# Side-chain replacements in a nanobody against a DUF6869 protein

The target is a DUF6869 domain-containing protein from Arenicella xantha, and the sequence used here may be a single domain of it. The site is mostly helical, with contributions from loops. The binder is a 118-residue nanobody. All structures and binding outcomes described here are computed predictions, not experimental measurements.

Target sequence: MAYAEGVEHDPSNEAIQEFIDVTYDEPEISWKAILEIMSRGPNERVIGALSAGPLEDIIHYHGDAFIERIEEQARNDPSFRHLLGGVWRGGSIEIWNRVIKARNYKSW

Starting nanobody: QVQLVEYGGGSVQAGGYLRLSCVASGSISILLPAGWYRQAPGKERELVASITFGGITDYADSVKGRFTISRDNAKNTVYLQMNSLKPEDTAVYYCAARTLENPYGDYWGQGTQVTVSS

Co-folded model of the target and the binder:
Amino acid sequence: MAYAEGVEHDPSNEAIQEFIDVTYDEPEISWKAILEIMSRGPNERVIGALSAGPLEDIIHYHGDAFIERIEEQARNDPSFRHLLGGVWRGGSIEIWNRVIKARNYKSW
Amino acid sequence: QVQLVEYGGGSVQAGGYLRLSCVASGSISILLPAGWYRQAPGKERELVASITFGGITDYADSVKGRFTISRDNAKNTVYLQMNSLKPEDTAVYYCAARTLENPYGDYWGQGTQVTVSS
């Protein structure tokens, strides 16, 4: 997927925005792309872009649909738990409190 | 070397308005989340407003409805529109952000003085 490859190779404002646009309309595709990229051990720039871009937008716009998956992924995957640390905020207060707990109260 | 520089501070009468801007300089490519903080004399620094890369905003209760944060990602610039200013808004205002070049660290500006006289 061109937007995901763009962010993974060398994040730019345009690539991050495109990923966010996909996230708003097609969060299932965006979720799978985030996990696939994370599985390849990306550098710090890519991790920052995924956290502050599509992951934060999943939490904000689609938090109800994804919160249980976020919690389970964070329980099982230390790299995903780290990725959550860069999410500044998102979603309802209930969703946000669950995200904070899922990342073991560790922000970047 | 990334530097954040605040512009737009100054003195204004109560009920007036100011627009602050925060410009990233240096070899920065992308601002991530950013925010405005303020510190009045003898008080702790407090968050005023924050904005994510994607445009999600949050505000302190004391400024809701009066202040608006916005950003222009292409220019690496963040704005704070301050309307209906009160003497209680008098403070040094600081911009803070994370950058793609160092996503684990926060960058801070030097601050700009805002003074609201009654």
């Amino acid at each position: 997927m061109a937007y995901a490859e763009g962010v993974e190779h060398d994040p730019s404002n345009e690539a991050i925005q495109e990923f966010i646009d996909v996230t708003y309309d097609e969060p299932e595709i965006s979720w799978k792309a985030i996990l696939e990229i994370m599985s390849r051990g990306p550098n710090e720039r890519v991790i920052g872009a995924l956290s502050a871009g599509p992951l934060e937008d999943i939490i904000h716009y689609h938090g109800d649909a994804f919160i249980e998956r976020i919690e389970e992924q964070a329980r099982n995957d230390p790299s995903f738990r780290h990725l959550l640390g860069g999410v500044w905020r998102g979603g309802s207060i209930e969703i946000w409190n669950r995200v904070i707990k899922a990342r073991n109260y560790k922000s970047w | 070397q990334v530097q954040l520089v605040e512009y737009g501070g100054g003195s204004v009468q109560a009920g007036g308005y100011l627009r602050l801007s925060c410009v990233a300089s240096g070899s920065i490519s992308i601002l991530l989340p950013a925010g405005w903080y303020r510190q009045a004399p003898g008080k702790e620094r407090e968050l005023v407003a924050s904005i994510t890369f994607g445009g999600i905003t949050d505000y302190a209760d004391s400024v809701k409805g009066r202040f608006t944060i916005s950003r222009d990602n292409a220019k690496n610039t963040v704005y704070l529109q301050m309307n209906s200013l009160k003497p209680e808004d008098t403070a040094v205002y600081y911009c803070a952000a994370r950058t793609l070049e160092n996503p684990y660290g926060d960058y801070w500006g030097q601050g700009t003085q805002v003074t609201v006289s009654s």

Numbering runs sequentially along each chain and follows no antibody scheme.

At the start, Ile30, Leu32 and Pro33 of the nanobody's CDR1 rest on the target's Ser12 and Asn13, Gly48 and Ala52, and Trp88, respectively. CDR2 covers target residues including Ile16, Ile20, Glu56 and His60, while CDR3 reaches Pro11, Glu44, Arg45, His82 and Trp108. Each step modifies the baseline, meaning the best design so far, and is judged against it.

## Thr52Asn

With Thr52Asn in place, predicted binding is stronger than for the starting design. In CDR2, threonine packs against the target's Glu56, whereas asparagine donates a hydrogen bond to the neighboring Asp57. An amide reaches a little farther than a threonine hydroxyl and probably suits this acidic patch better. The replacement joins the baseline.

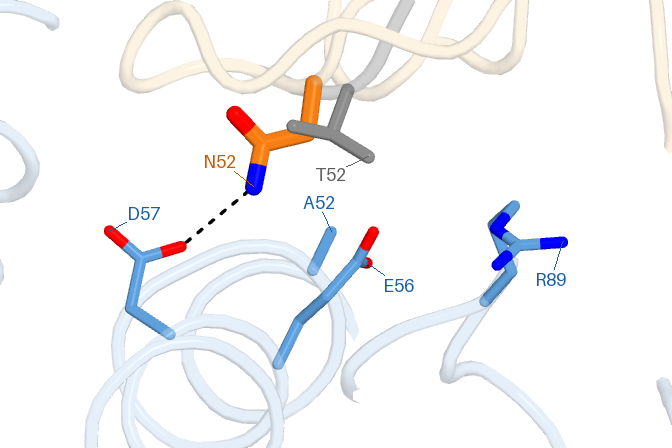
Thr52Asn near the target's Glu56 and Asp57, with the old side chain gray, the new one orange and target residues blue. The close-ups each come from a single predicted structure, whose polar contacts are dashed; only those that persist from model to model count as bonds in the text.

## Pro33Asp

The Pro33Asp variant's predicted affinity increases. Aspartate keeps this CDR1 position's contact with the target's Trp88, and the nanobody's Arg98 now packs on that ring too. Yet the new carboxylate lies near the target's Glu56, which should be repulsive. It may help position Arg98, but the contacts do not fully explain the gain. Asp33 is carried forward.

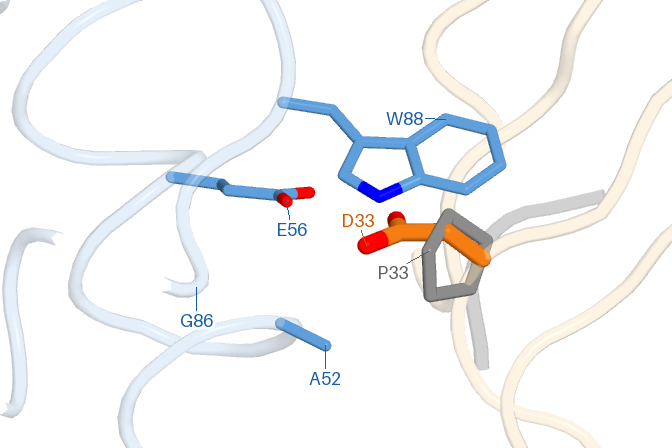
Pro33Asp with the target's Ala52, Glu56, Gly86 and Trp88.

## Asp106Leu

Asp106Leu is predicted to enhance affinity. The CDR3 aspartate has no consistent partner on the target, while leucine lies against Trp88. Covering an indole with a nonpolar side chain plausibly outweighs two losses: the hydrogen bond from the nanobody's Arg98 to the target's Gly86 backbone, and the contact of its Leu100 with Ala49. The baseline now carries Asn52, Asp33 and Leu106.

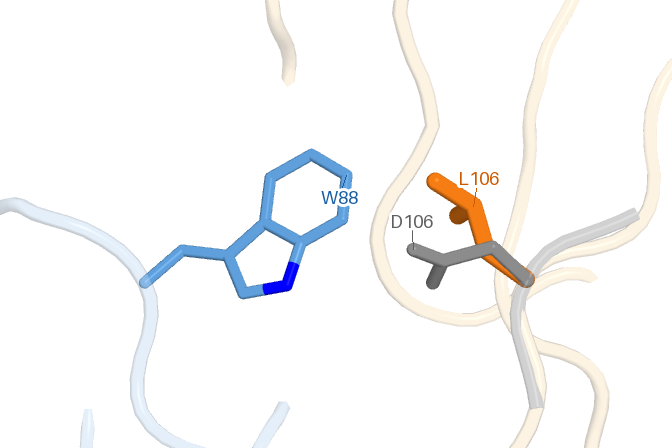
Asp106Leu beside the target's Trp88.

## Gly35Ile

With Gly35Ile, modelled binding is weaker than for the baseline. This CDR1 glycine only grazes the target's Trp88, and isoleucine packs against it. The nanobody's Arg98 regains its Gly86 hydrogen bond, but its Ser50 loses Trp88 and its Pro103 loses Glu44. The added bulk seems to displace existing contacts, so glycine stays.

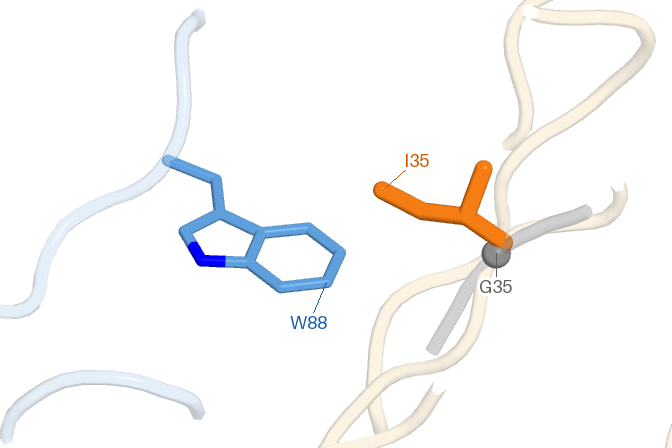
Gly35Ile beside the target's Trp88.

## Gly54Leu

Predicted affinity falls sharply for Gly54Leu. The CDR2 glycine makes only glancing contact with the target's Ile20, and with leucine the complex cannot be placed reliably, leaving no new contacts to interpret. The loop may need glycine's small size or its backbone freedom. The baseline is unchanged.

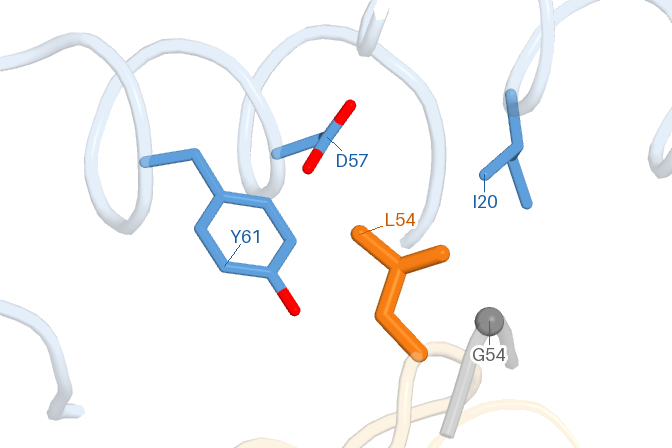
Gly54Leu with the target's Ile20, Asp57 and Tyr61.

## Asp33Phe

Asp33Phe comes out as strongly affinity-reducing in the prediction. Phenylalanine removes the like-charge pairing with the target's Glu56 and still touches Trp88, but the nanobody's Arg98 and Leu106 both come off that tryptophan. Gains elsewhere, including a hydrogen bond from its Ser50 to Trp88, do not compensate. The ring probably crowds its neighbors, and Asp33 is retained.

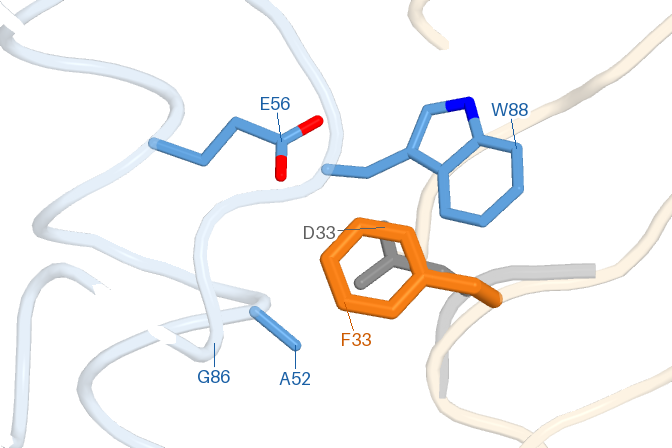
Asp33Phe with the target's Glu56 and Trp88.

## Asp33Pro

With Asp33Pro restoring the original residue, binding is predicted to be weaker than for the baseline. Proline packs on the target's Trp88 with no charge conflict, and the nanobody's Arg98 and Pro103 gain contact with Trp108. These contacts do not account for the decline, but it agrees with the earlier comparison of the two residues. Aspartate stays.

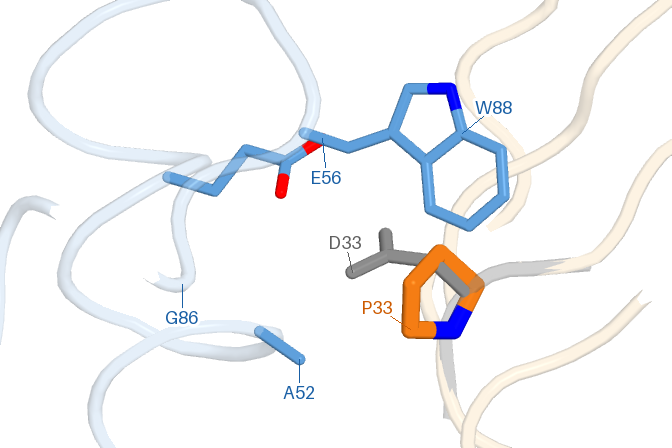
Asp33Pro with the target's Ala52, Glu56 and Trp88.

## Ile56Arg

The Ile56Arg variant's computed affinity decreases. In CDR2, isoleucine packs against the target's Asp57, His60 and Tyr61. Arginine keeps the two rings but loses Asp57, forming no salt bridge despite its complementary charge. A compact hydrophobic side chain appears to fit this surface better, and Ile56 remains.

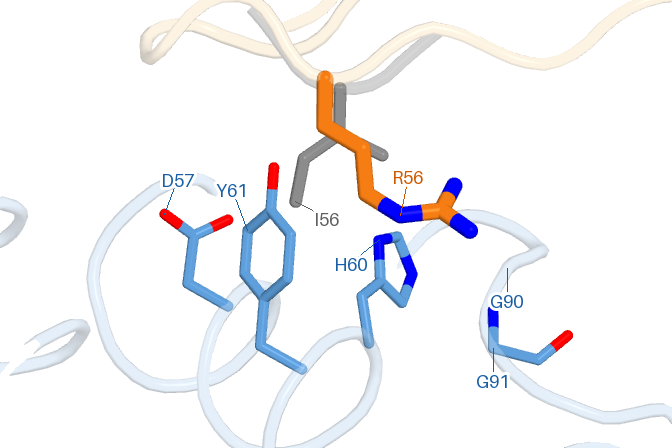
Ile56Arg with the target's Asp57, His60 and Tyr61.

## Leu100Tyr

The prediction classes Leu100Tyr as strongly affinity-reducing. The CDR3 leucine sits against the target's Pro11 and Arg45, and tyrosine adds Ala49. Polar contacts appear elsewhere, including a salt bridge from the nanobody's Arg98 to Glu56, but its Ile30, Leu32 and Pro103 lose Asn13, Gly48 and Glu44, respectively. The ring may be shifting both CDR1 and CDR3 out of position. Leucine is kept.

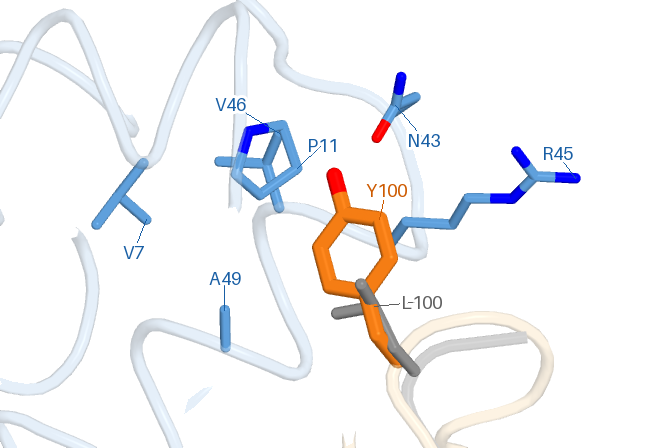
Leu100Tyr with the target's Pro11, Arg45 and Ala49.

## Asp33Thr

With Asp33Thr, expected binding is weaker than for the baseline. Threonine touches the target's Trp88 and removes the charge next to Glu56, but the nanobody's Arg98 leaves the tryptophan. Its Asn52 and Leu100 pick up Glu56 and Ala49 without making up the difference. Relieving the apparent repulsion again brings no benefit, so the replacement is dropped.

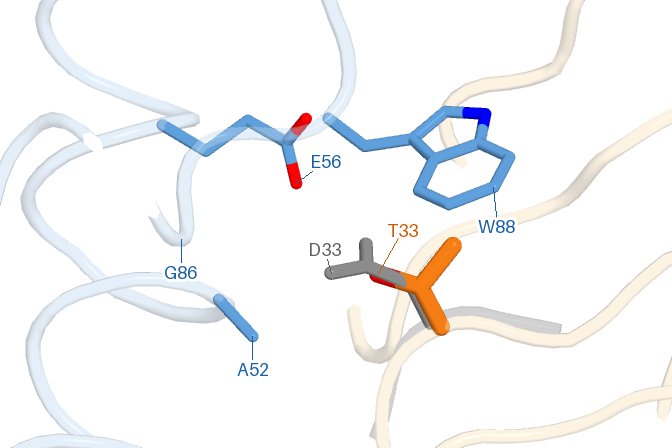
Asp33Thr with the target's Glu56, Gly86 and Trp88.

## Gly54Tyr

The Gly54Tyr variant's predicted affinity drops steeply. Where glycine hardly meets the target, tyrosine packs on its Ile20, Tyr24, Gly53, Pro54 and Asp57 and hydrogen-bonds to Thr23. However, the nanobody's Asn52 trades its Asp57 hydrogen bond for one to the target's Ala52 backbone, and its Ile30 loses Ser12 and Ile16. As with leucine, a large side chain here seems to disturb the seating of the loops. Glycine stays.

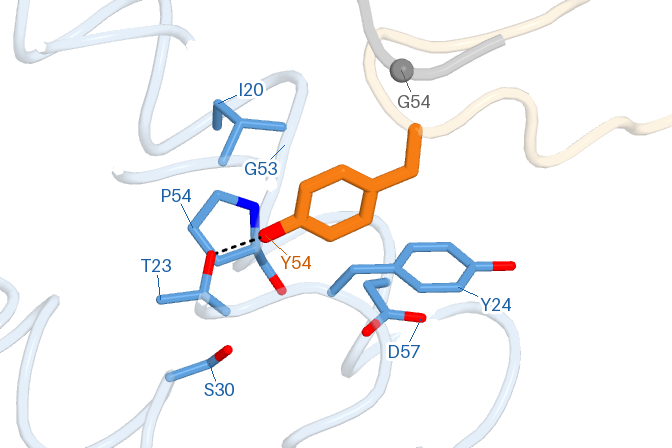
Gly54Tyr with the target's Ile20, Thr23, Tyr24 and Asp57.

## Asp33Glu

Asp33Glu is computed to reduce affinity. Glutamate keeps the charge near the target's Glu56 and the packing on Trp88, adding a hydrogen bond to that ring and contact with Ala52. Meanwhile the nanobody's Leu106 loses Trp88 and its Ile30 loses Ile16. Charge alone is evidently insufficient, and aspartate's shorter reach probably matters too. Asp33 remains.

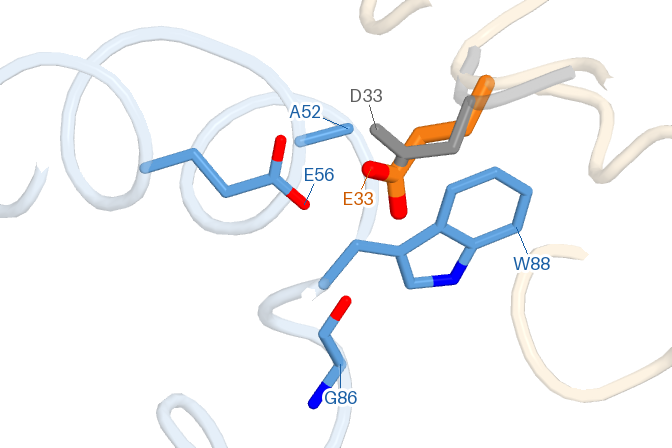
Asp33Glu with the target's Ala52, Glu56 and Trp88.

## Leu100Phe

With Leu100Phe, predicted binding is far weaker than for the baseline. Like tyrosine, phenylalanine adds the target's Ala49 to Pro11 and Arg45. Again the nanobody's Arg98 bonds to Glu56 and the Gly86 backbone while its Pro103 loses Glu44. The similar result points to the ring, rather than tyrosine's hydroxyl, as the likely difficulty. The baseline stands.

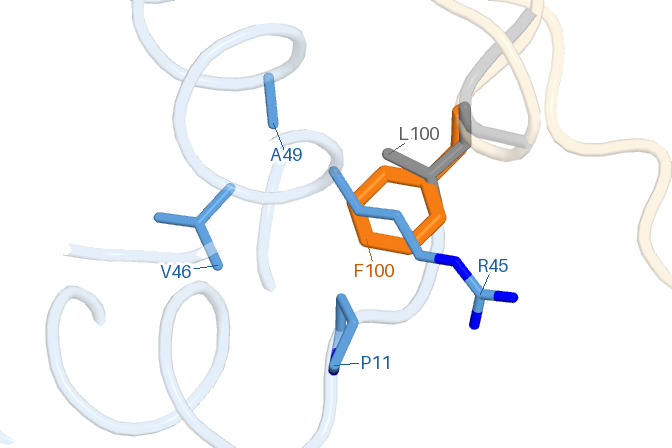
Leu100Phe with the target's Pro11, Arg45, Val46 and Ala49.

## Leu32Met

The Leu32Met variant's modelled affinity decreases. The CDR1 leucine rests on the target's Gly48 and Ala52, whose small size leaves a shallow patch on the helix. Methionine keeps Ala52 and reaches Ile16 and Ala49, leaving Gly48 to the nanobody's Leu100. A branched side chain may fill this patch more snugly than a flexible, linear one. Leu32 is retained.

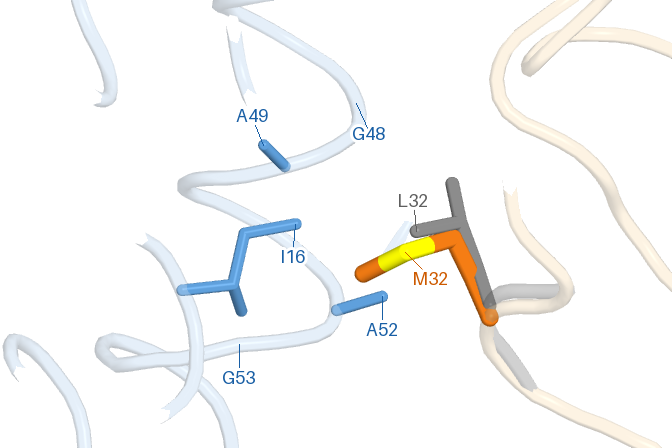
Leu32Met with the target's Ile16, Gly48, Ala49 and Ala52.

## Leu100Pro

Leu100Pro is predicted to cut affinity substantially. Proline touches the target's Arg45 but no longer reaches Pro11, and it restricts the CDR3 backbone. The nanobody's Arg98 makes the same Glu56 and Gly86 bonds seen with the aromatic variants, so these may signal a rearranged loop rather than a better fit. Leucine stays.

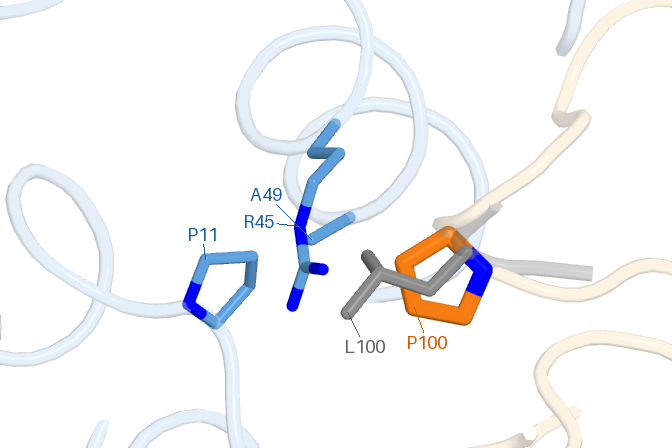
Leu100Pro with the target's Pro11, Arg45 and Ala49.

## Pro103Val

With Pro103Val, computed binding is about the same as for the baseline. Valine preserves this CDR3 position's packing on the target's Glu44 and Gly48 and adds Trp108, which the nanobody's Arg98 also touches. A small nonpolar side chain seems sufficient, with or without proline's ring. With no clear gain, the baseline keeps proline.

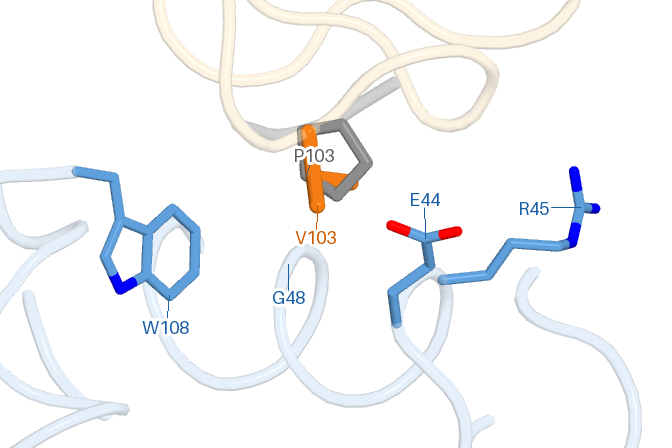
Pro103Val with the target's Glu44, Gly48 and Trp108.

## Leu32Ser

The Leu32Ser variant's predicted affinity decreases markedly. Serine gives up the target's Gly48 and scarcely reaches Ala52, while the nanobody's Ile30 loses Ile16 and its Phe53 loses Gln17. The penalty exceeds methionine's, suggesting that nonpolar bulk is the first requirement here and shape the second. The replacement is not kept.

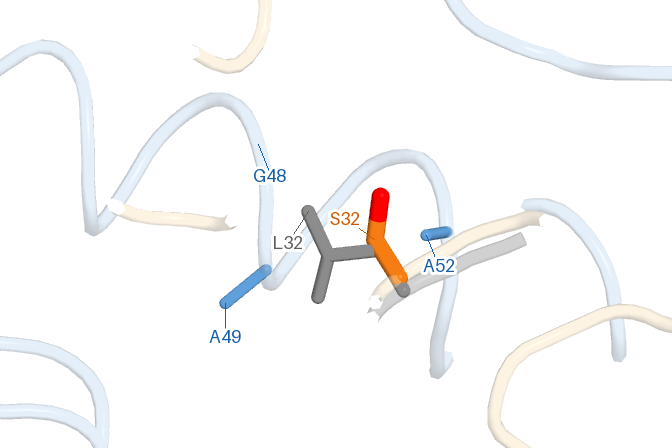
Leu32Ser with the target's Gly48, Ala49 and Ala52.

## Arg98Asn

Arg98Asn is affinity-neutral in the prediction. The CDR3 arginine packs on the target's Trp88, whereas asparagine only brushes Trp108. The nanobody's Asn52 gains a hydrogen bond to the target's Ala52 backbone, and its Ile30 loses Ile16. Arginine's packing thus looks dispensable, which weakens the idea that Asp33 helps by positioning it. The baseline keeps Arg98.

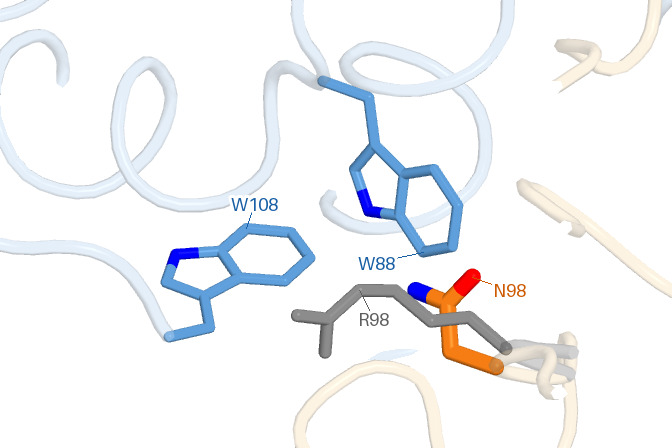
Arg98Asn with the target's Trp88 and Trp108.

## Leu100Ile

With Leu100Ile, predicted binding roughly matches the baseline. Isoleucine holds the target's Pro11 and Arg45 and adds Ala49, while the nanobody's Ile30 loses Asn13. Unlike the aromatic rings and proline, it preserves leucine's size and aliphatic character, which probably explains the tolerance. The baseline is unchanged.

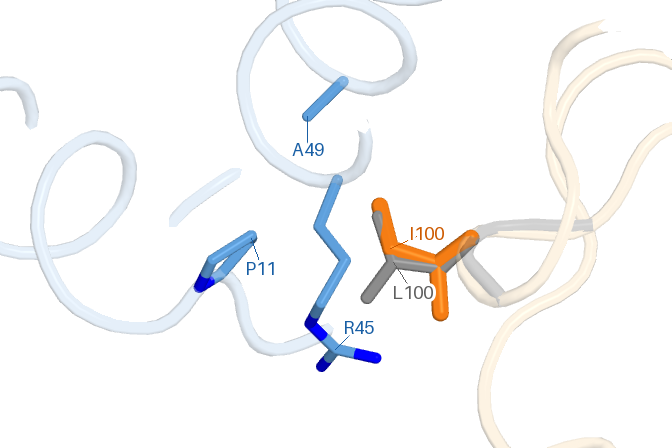
Leu100Ile with the target's Pro11, Arg45 and Ala49.

## The best design

The best design is Thr52Asn + Pro33Asp + Asp106Leu. It is predicted to bind far better than the starting nanobody, with a confidently modelled interface in which its Asn52 hydrogen-bonds to both Glu56 and Asp57 of the target.

Final nanobody: QVQLVEYGGGSVQAGGYLRLSCVASGSISILLDAGWYRQAPGKERELVASINFGGITDYADSVKGRFTISRDNAKNTVYLQMNSLKPEDTAVYYCAARTLENPYGLYWGQGTQVTVSS

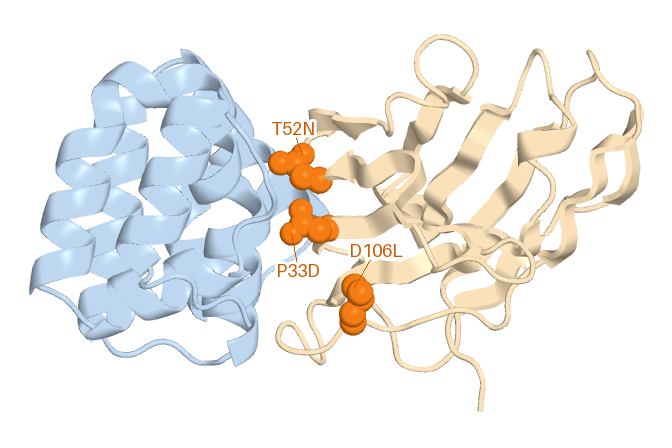
The final complex, with the target pale blue, the nanobody pale orange and the side chains that differ from the start as orange spheres.

## What the target wants from a binder

Around the target's Trp88, the predictions favor leucine at nanobody position 106, aspartate at 33 and glycine at 35. Aspartate outperforms proline, threonine, glutamate and phenylalanine despite the nearby Glu56, for reasons the contacts leave unresolved. At the target's Glu56 and Asp57, they favor asparagine at nanobody position 52, with glycine at 54 and isoleucine at 56 alongside.

Elsewhere the preference is for medium-sized, branched aliphatic side chains: leucine at nanobody position 32 against the target's Gly48 and Ala52, and leucine or isoleucine at 100 against Pro11 and Arg45. Position 103 accepts valine, and 98 accepts asparagine. The nanobody's Ile30, Phe53, Asn73, Glu101 and Tyr104 also contribute to the modelled interface, with Glu101 forming a salt bridge to the target's Arg45, but their preferences are untested.

The predictions disfavor bulk at nanobody positions 35 and 54, an aromatic ring at 33 or 100, proline at 100, serine or methionine at 32, and arginine at 56. Extra contacts at a replaced residue are a poor guide here, since they often come at the expense of packing elsewhere.